Minibinder substitutions against a Paenibacillus CheX-like domain

An arginine on a target loop stood out at this site, next to a broad hydrophobic surface and an open strand edge. The target was a chemotaxis phosphatase CheX-like domain-containing protein from Paenibacillus, and the binder had 79 residues. All structures and binding effects, however plausible, were computed rather than measured.

Target sequence: MNHEEQYFQAFMAKSAAYITGLGISGLRELEDDEEGLYLEDVTAFIQLSGVIQGGVILTVDHGLAGALAHKFMLEDITEEEAAQYGVEVVAEIANVISGNALTDRDEHDIFLGAPLVIVTKKAELRSKFSNFFVKRFQTNSGNFYCIYIPSQNKSELARILAI

Starting binder: MVNIGNYRITAEIEDDDDEDAKSLLVKLTIESEDGKREQEFRVYLPAEAKSLKDPRERRAALYGAVPEAIRLMAFLMIN

Backbone model:
Amino acid sequence: MNHEEQYFQAFMAKSAAYITGLGISGLRELEDDEEGLYLEDVTAFIQLSGVIQGGVILTVDHGLAGALAHKFMLEDITEEEAAQYGVEVVAEIANVISGNALTDRDEHDIFLGAPLVIVTKKAELRSKFSNFFVKRFQTNSGNFYCIYIPSQNKSELARILAI
Amino acid sequence: MVNIGNYRITAEIEDDDDEDAKSLLVKLTIESEDGKREQEFRVYLPAEAKSLKDPRERRAALYGAVPEAIRLMAFLMIN
């Protein structure tokens, strides 16, 4: 298993463990053969640099983001507050999970960026380039996906994002 | 407006007069031979900027995050 796959497996495992550890119930993995890939409602993107490069994504639907806010803030908030705080909580959770996925050796060789946080309605991705690592999870509170985008095609990425 | 290969990418930022706004609405348009796709998304204030005490500095950091968010969203939508 190469280093990128190793990190992604850790990121998936830590995401599932952290979210269930907060008290979110009903976690199960979804089948991978669905048509299309979507960003959920709240997306946190963290750049990786060093011995592996690219970006890791935690993307979470609105219901789950609110549920996470309730659990993270110890449940003394309104539903309206949970919806507002959910974005920040997803970002913080992604930051914690991405760090927890590093091995002791990785801490000196892999560097994590700060989370970039975006809110969309479910945005369909064009996953025609099969370079993404993806795992989909369902919970009783909503869905979340883990995504890793390796930067193996730096020339393609630079060409796509130039100027 | 940015051209990337066979794609034309434009983005409009909905300006917010509130200096303490925590997010910005971005309207992204991607045009190609296959058609036109539009996507709205909100970009949120980076975590490292939350500790800045001057709201004008926080606002500058928020606007500074928009190019990366546009690049990420365009990359995901094209690929």

The arginine was target R126. In the starting model, the binder's fourth strand paired with the target backbone at V117 and V119, while its helix lay across the hydrophobic surface. Each design was compared with the parent sequence, meaning the best one up to that point.

Design 1. Y44F removed the hydroxyl from a binder strand residue that rested against target V87, V117 and V119. The Y44F variant showed essentially unchanged predicted binding and was not kept. Phenylalanine preserved those contacts and the backbone hydrogen bond to V117, so the hydroxyl appeared dispensable among these valines.

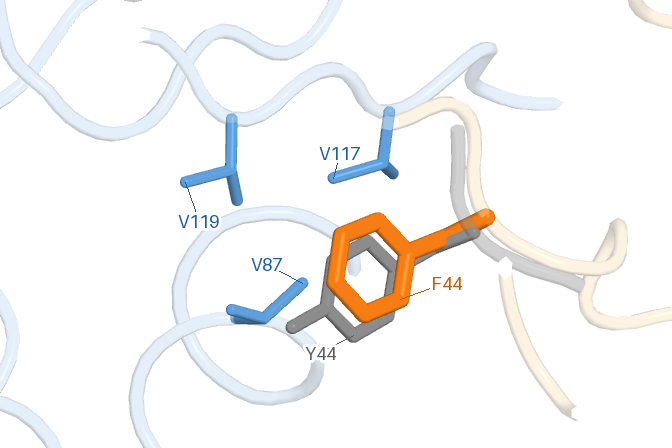
Y44F beside target V87, V117 and V119, with the old side chain gray, the new one orange and target residues blue. In every panel, a dashed line is a polar contact in that particular model; some don't hold up in repeat predictions, and the text doesn't count them.

Design 2. R37Q replaced a binder arginine that hydrogen-bonded to the backbone of target E124 and lay near the like charge of R126. Bearing this substitution, the binder was predicted to bind with about the same strength, and the parent sequence stayed. Glutamine made no lasting target contact. Relief of repulsion may have offset the lost bond, or neither mattered much.

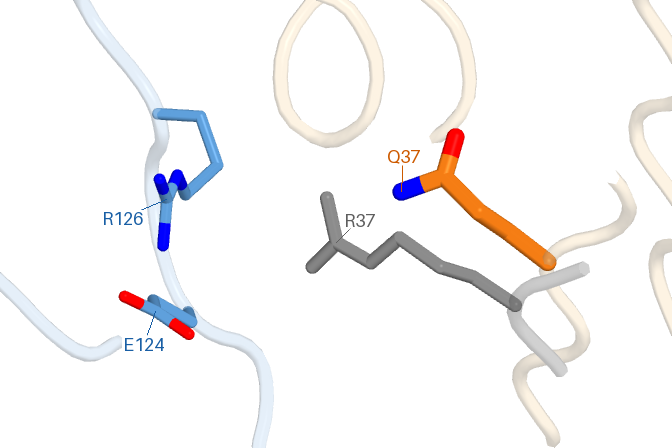
R37Q with target E124 and R126.

Design 3. L76V shortened a binder helix residue that nestled among target L39, I57, L125 and F132 and formed a backbone hydrogen bond with R126. With L76V, the binder was expected to bind less tightly, and the change was dropped. Valine retained only the L125 contact. It probably lacked the reach to fill this hydrophobic pocket, and its branching also suits a helix less well.

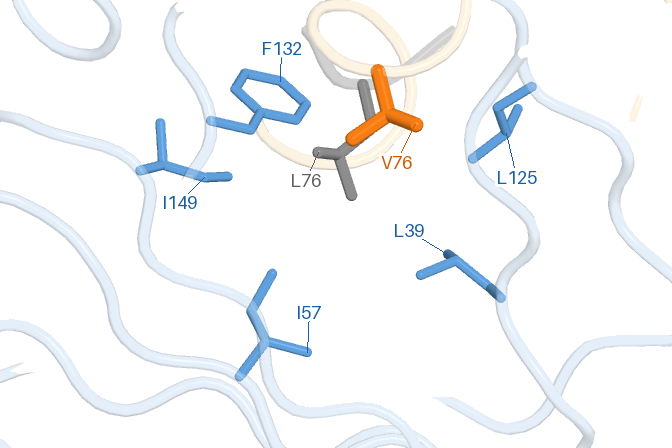
L76V with target L39, I57, L125, F132 and I149.

Design 4. F41H/R42N altered neighbors on the binder's pairing strand, where F41 lay against target I118 and T120 and R42 bonded to V119 through the backbone. The variant showed far poorer predicted binding and was discarded. The model could no longer place the binder reliably. A more polar ring beside I118 was a plausible cause, but the two effects could not be separated.

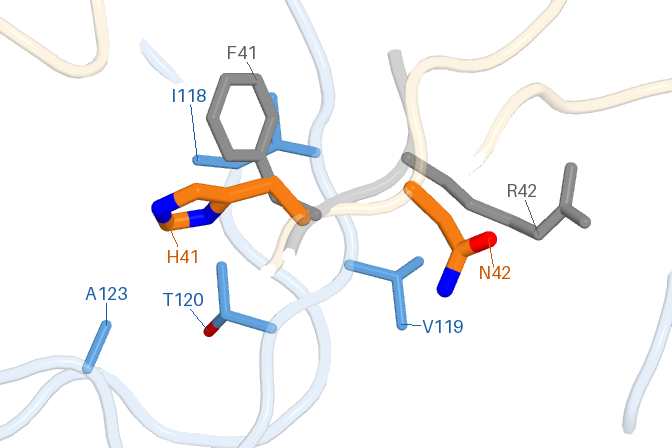
F41H/R42N with target I118, V119, T120 and A123.

Design 5. R42T changed only the binder residue whose backbone paired with target V119. Bearing R42T, the binder was modelled as binding about as strongly as the parent sequence, which was retained. Threonine kept the hydrogen bond, as suits a strand-favoring residue in a contact made by the main chain. This pointed toward F41H as the problem in design 4, although R42N was never tested alone.

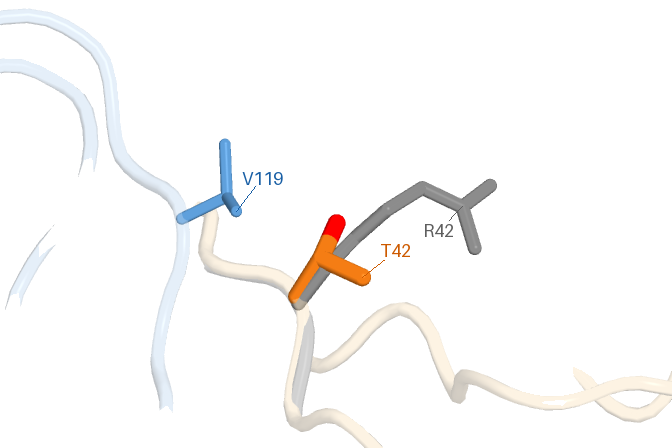
R42T with target V119.

Design 6. D34N/F41Y neutralized a binder loop aspartate that formed a salt bridge with target R126, and added a hydroxyl to the ring touching I118 and T120. With both substitutions, the binder was expected to bind less tightly, and neither was kept. N34 had no persistent target contact, while Y41 still met I118 and T120. Either the missing salt bridge or the added hydroxyl could have been responsible.

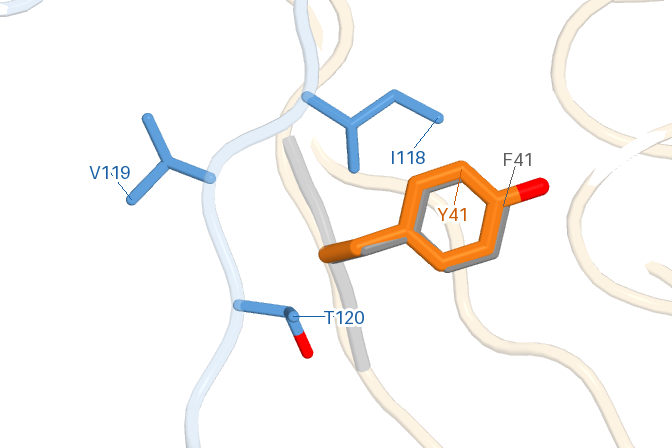
The F41Y substitution of design 6 with target I118, V119 and T120.

Design 7. F41Y was next made alone, on the binder ring that lay against target I118 and T120. The F41Y variant showed poorer predicted binding and was set aside. The ring kept its partners, but binder A69 lost target I118, and binder M73 and L76 lost target L39. Accommodating the hydroxyl may have disturbed the neighboring helix. F41Y was therefore unfavorable by itself, leaving the cost of D34N unresolved.

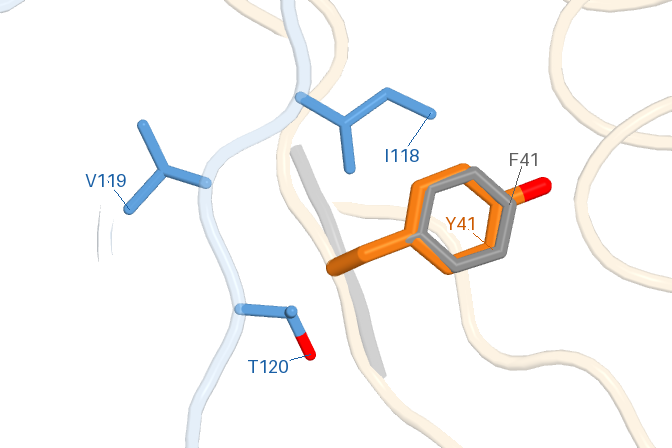
F41Y alone, with target I118, V119 and T120.

Design 8. F41Q/E68D replaced the same ring and shortened a binder helix glutamate that rested on target L116. Bearing these substitutions, the binder was predicted to bind far less strongly, and the parent sequence stood. Q41 only grazed target I118, V119 and T120, and D68 only grazed L116 and L161. Both polar side chains probably covered the hydrophobic surface poorly, though their shares of the loss were unknown.

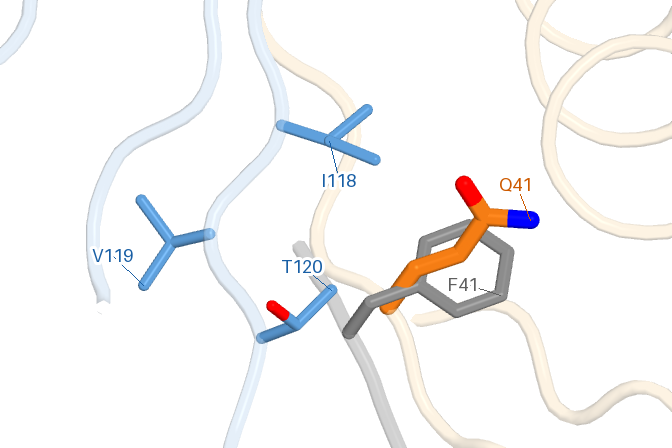
The F41Q substitution of design 8 with target I118, V119 and T120.

Design 9. F75V removed a binder helix ring that touched target F132, I149, L157 and I160. With F75V, the binder was expected to bind about as tightly, and the change was not adopted. Valine instead met target A158, L161 and I163, while binder L76 picked up I149. These alternative hydrophobic contacts may have compensated for the ring.

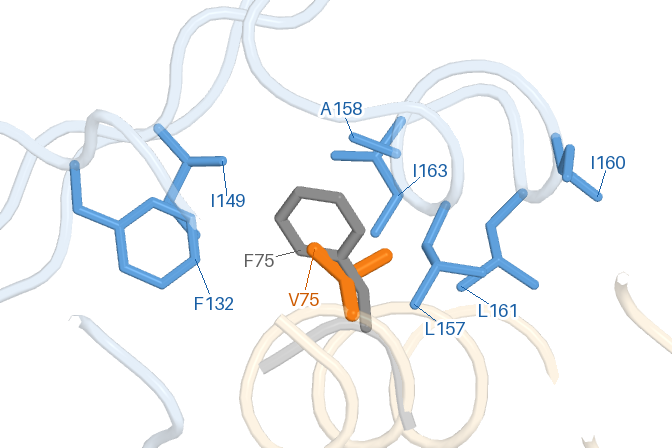
F75V with target F132, I149, L157, A158, I160, L161 and I163.

Design 10. L76S put a small polar residue in place of the binder leucine seated among target L39, I57, L125 and F132. The L76S variant showed far poorer predicted binding and was rejected. No dependable bound arrangement emerged. Together with L76V, this suggested that the pocket needed a full-sized hydrophobic side chain, with the penalty growing as nonpolar bulk was removed.

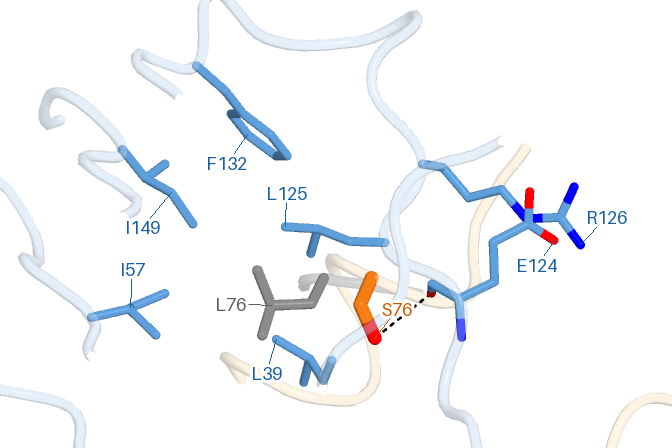
L76S with target L39, I57, L125, R126, F132 and I149.

Design 11. N79D added a negative charge to the binder's last residue, which had formed a backbone hydrogen bond with target S127. Bearing N79D, the binder was predicted to bind more strongly, and this became the parent sequence. D79 lay against target R126 and K128, while binder F75 and L76 now hydrogen-bonded to S127. Binder Q39 also bonded to the target K121 backbone, but it had done so in designs 3 and 6 too. Attraction to the basic loop probably helped, although D79 formed no modelled salt bridge.

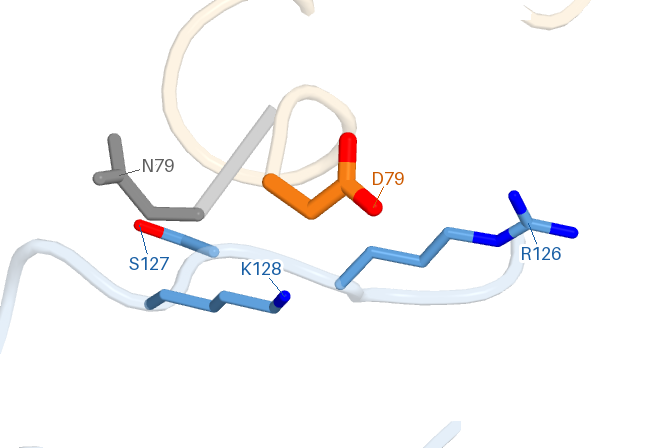
N79D with target R126, S127 and K128, the old binder superimposed on the new pose.

Design 12. E40K/E68H reversed the charge of a binder strand residue whose backbone bonded to target T120, and replaced the glutamate resting on L116. With this pair, the binder was expected to bind about as tightly, so the N79D parent sequence remained. K40 kept the backbone bond, and H68 just brushed L116. Neither original side chain seemed essential, unless opposing effects cancelled.

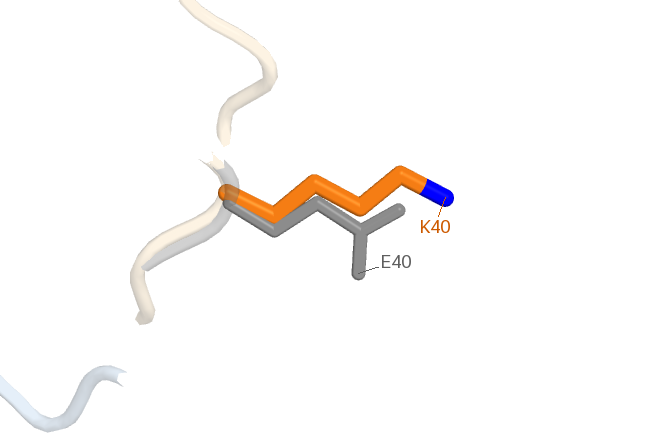
The E40K substitution of design 12, with no target residue near enough to be drawn.

Design 13. F75Y added a hydroxyl to the binder ring, which in the current parent sequence contacted target S130, F132, I149, L157 and I160. The F75Y variant showed about the same predicted binding and was not kept. Tyrosine met I149, L157 and L161 and retained the backbone bond to S127. As with valine, the partners changed at no evident cost, suggesting an adaptable part of the site.

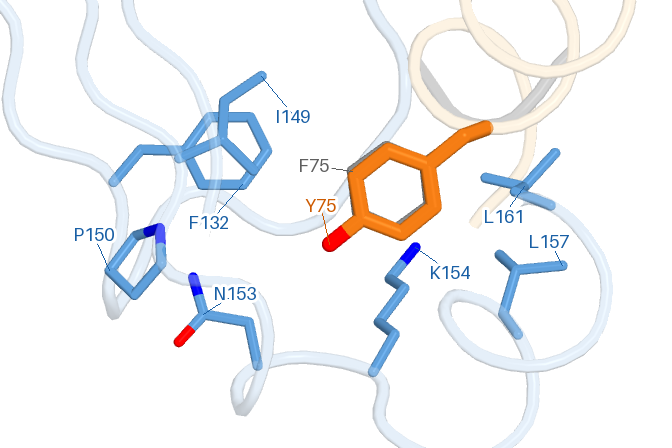
F75Y with target F132, I149, P150, N153, K154, L157 and L161.

Design 14. L72P placed proline within the binder helix, where leucine had touched target F45. Bearing L72P, the binder was predicted to bind far less strongly, and the substitution was discarded. Proline contacted F45 and L116, but the binder shifted. Its Q39 and E40 lost hydrogen bonds to target T120, and its Y44 lost the pairing with V117. Proline cannot donate a helical hydrogen bond, so a distorted helix may have pulled the strand out of position.

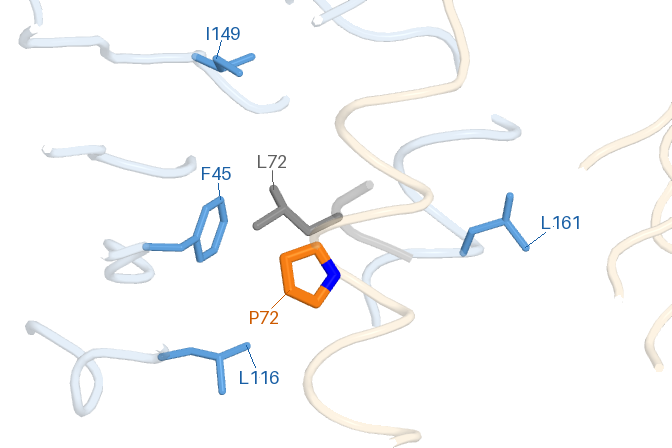
L72P with target F45, L116, I149 and L161.

Design 15. R37W/Y44L replaced the binder arginine beside target E124 and R126 and the tyrosine lying on V87 and V119. With both substitutions, the binder was expected to bind about as tightly, and the parent sequence was retained. W37 leaned on R126 without the E124 bond, while L44 touched V87 and V117 and kept the strand pairing. This agreed with the tolerance seen at both positions in designs 1 and 2.

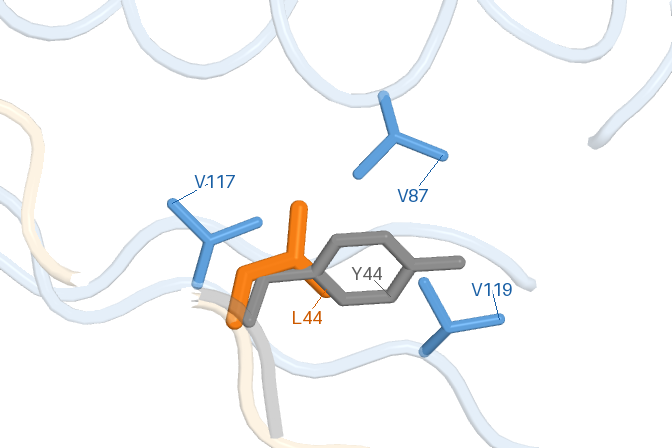
The Y44L substitution of design 15 with target V87, V117 and V119.

Design 16. P67D/E68F changed a binder helix proline with no regular target contact and the glutamate resting on target L116. The variant showed better predicted binding and was carried forward. F68 spanned target F45, L116 and L161, whereas D67 made no stable contact. Binder V43 gained target I118 as F41 lost it. An aromatic ring plausibly suited this nonpolar patch better than a carboxylate, but removing proline may also have helped the helix, and neither substitution was tested alone.

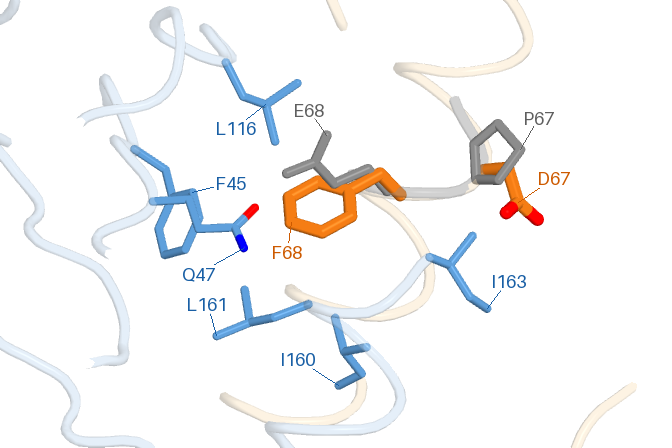
P67D/E68F with target F45, Q47, L116, I160, L161 and I163.

The best design overall was design 16, carrying P67D/E68F/N79D. Its interface was modelled with confidence, and its predicted binding was far better than that of the starting binder.

Final binder: MVNIGNYRITAEIEDDDDEDAKSLLVKLTIESEDGKREQEFRVYLPAEAKSLKDPRERRAALYGAVDFAIRLMAFLMID

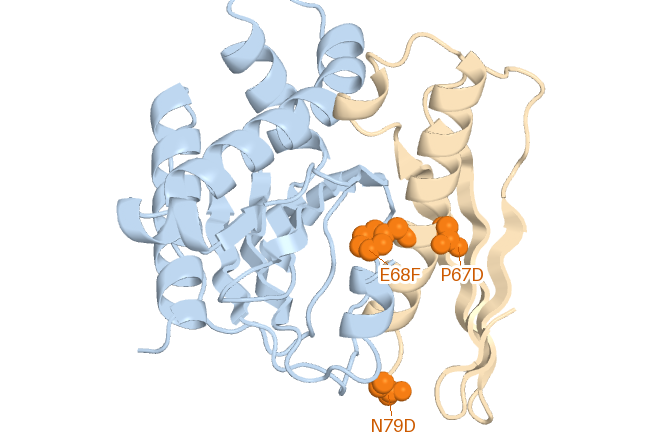
The final complex, with the target pale blue, the binder pale orange and side chains that differ from the start as orange spheres.

For this target, the predictions favored a strand paired with target V117 and V119 beside an intact helix covering the hydrophobic surface. The clearest side-chain preferences were leucine at binder position 76, near target L125 and F132, and phenylalanine at 41, beside target T120. They also favored aspartate at binder position 79, next to the basic target loop, and phenylalanine at 68 over target F45, L116 and L161, at least when accompanied by D67.

Binder positions 44 and 75 accepted the aromatic and aliphatic residues tried, and 37, 40 and 42 showed little side-chain preference in the designs that spared F41. The predictions argued against smaller or polar residues at 76, added polarity at 41, and proline at 72.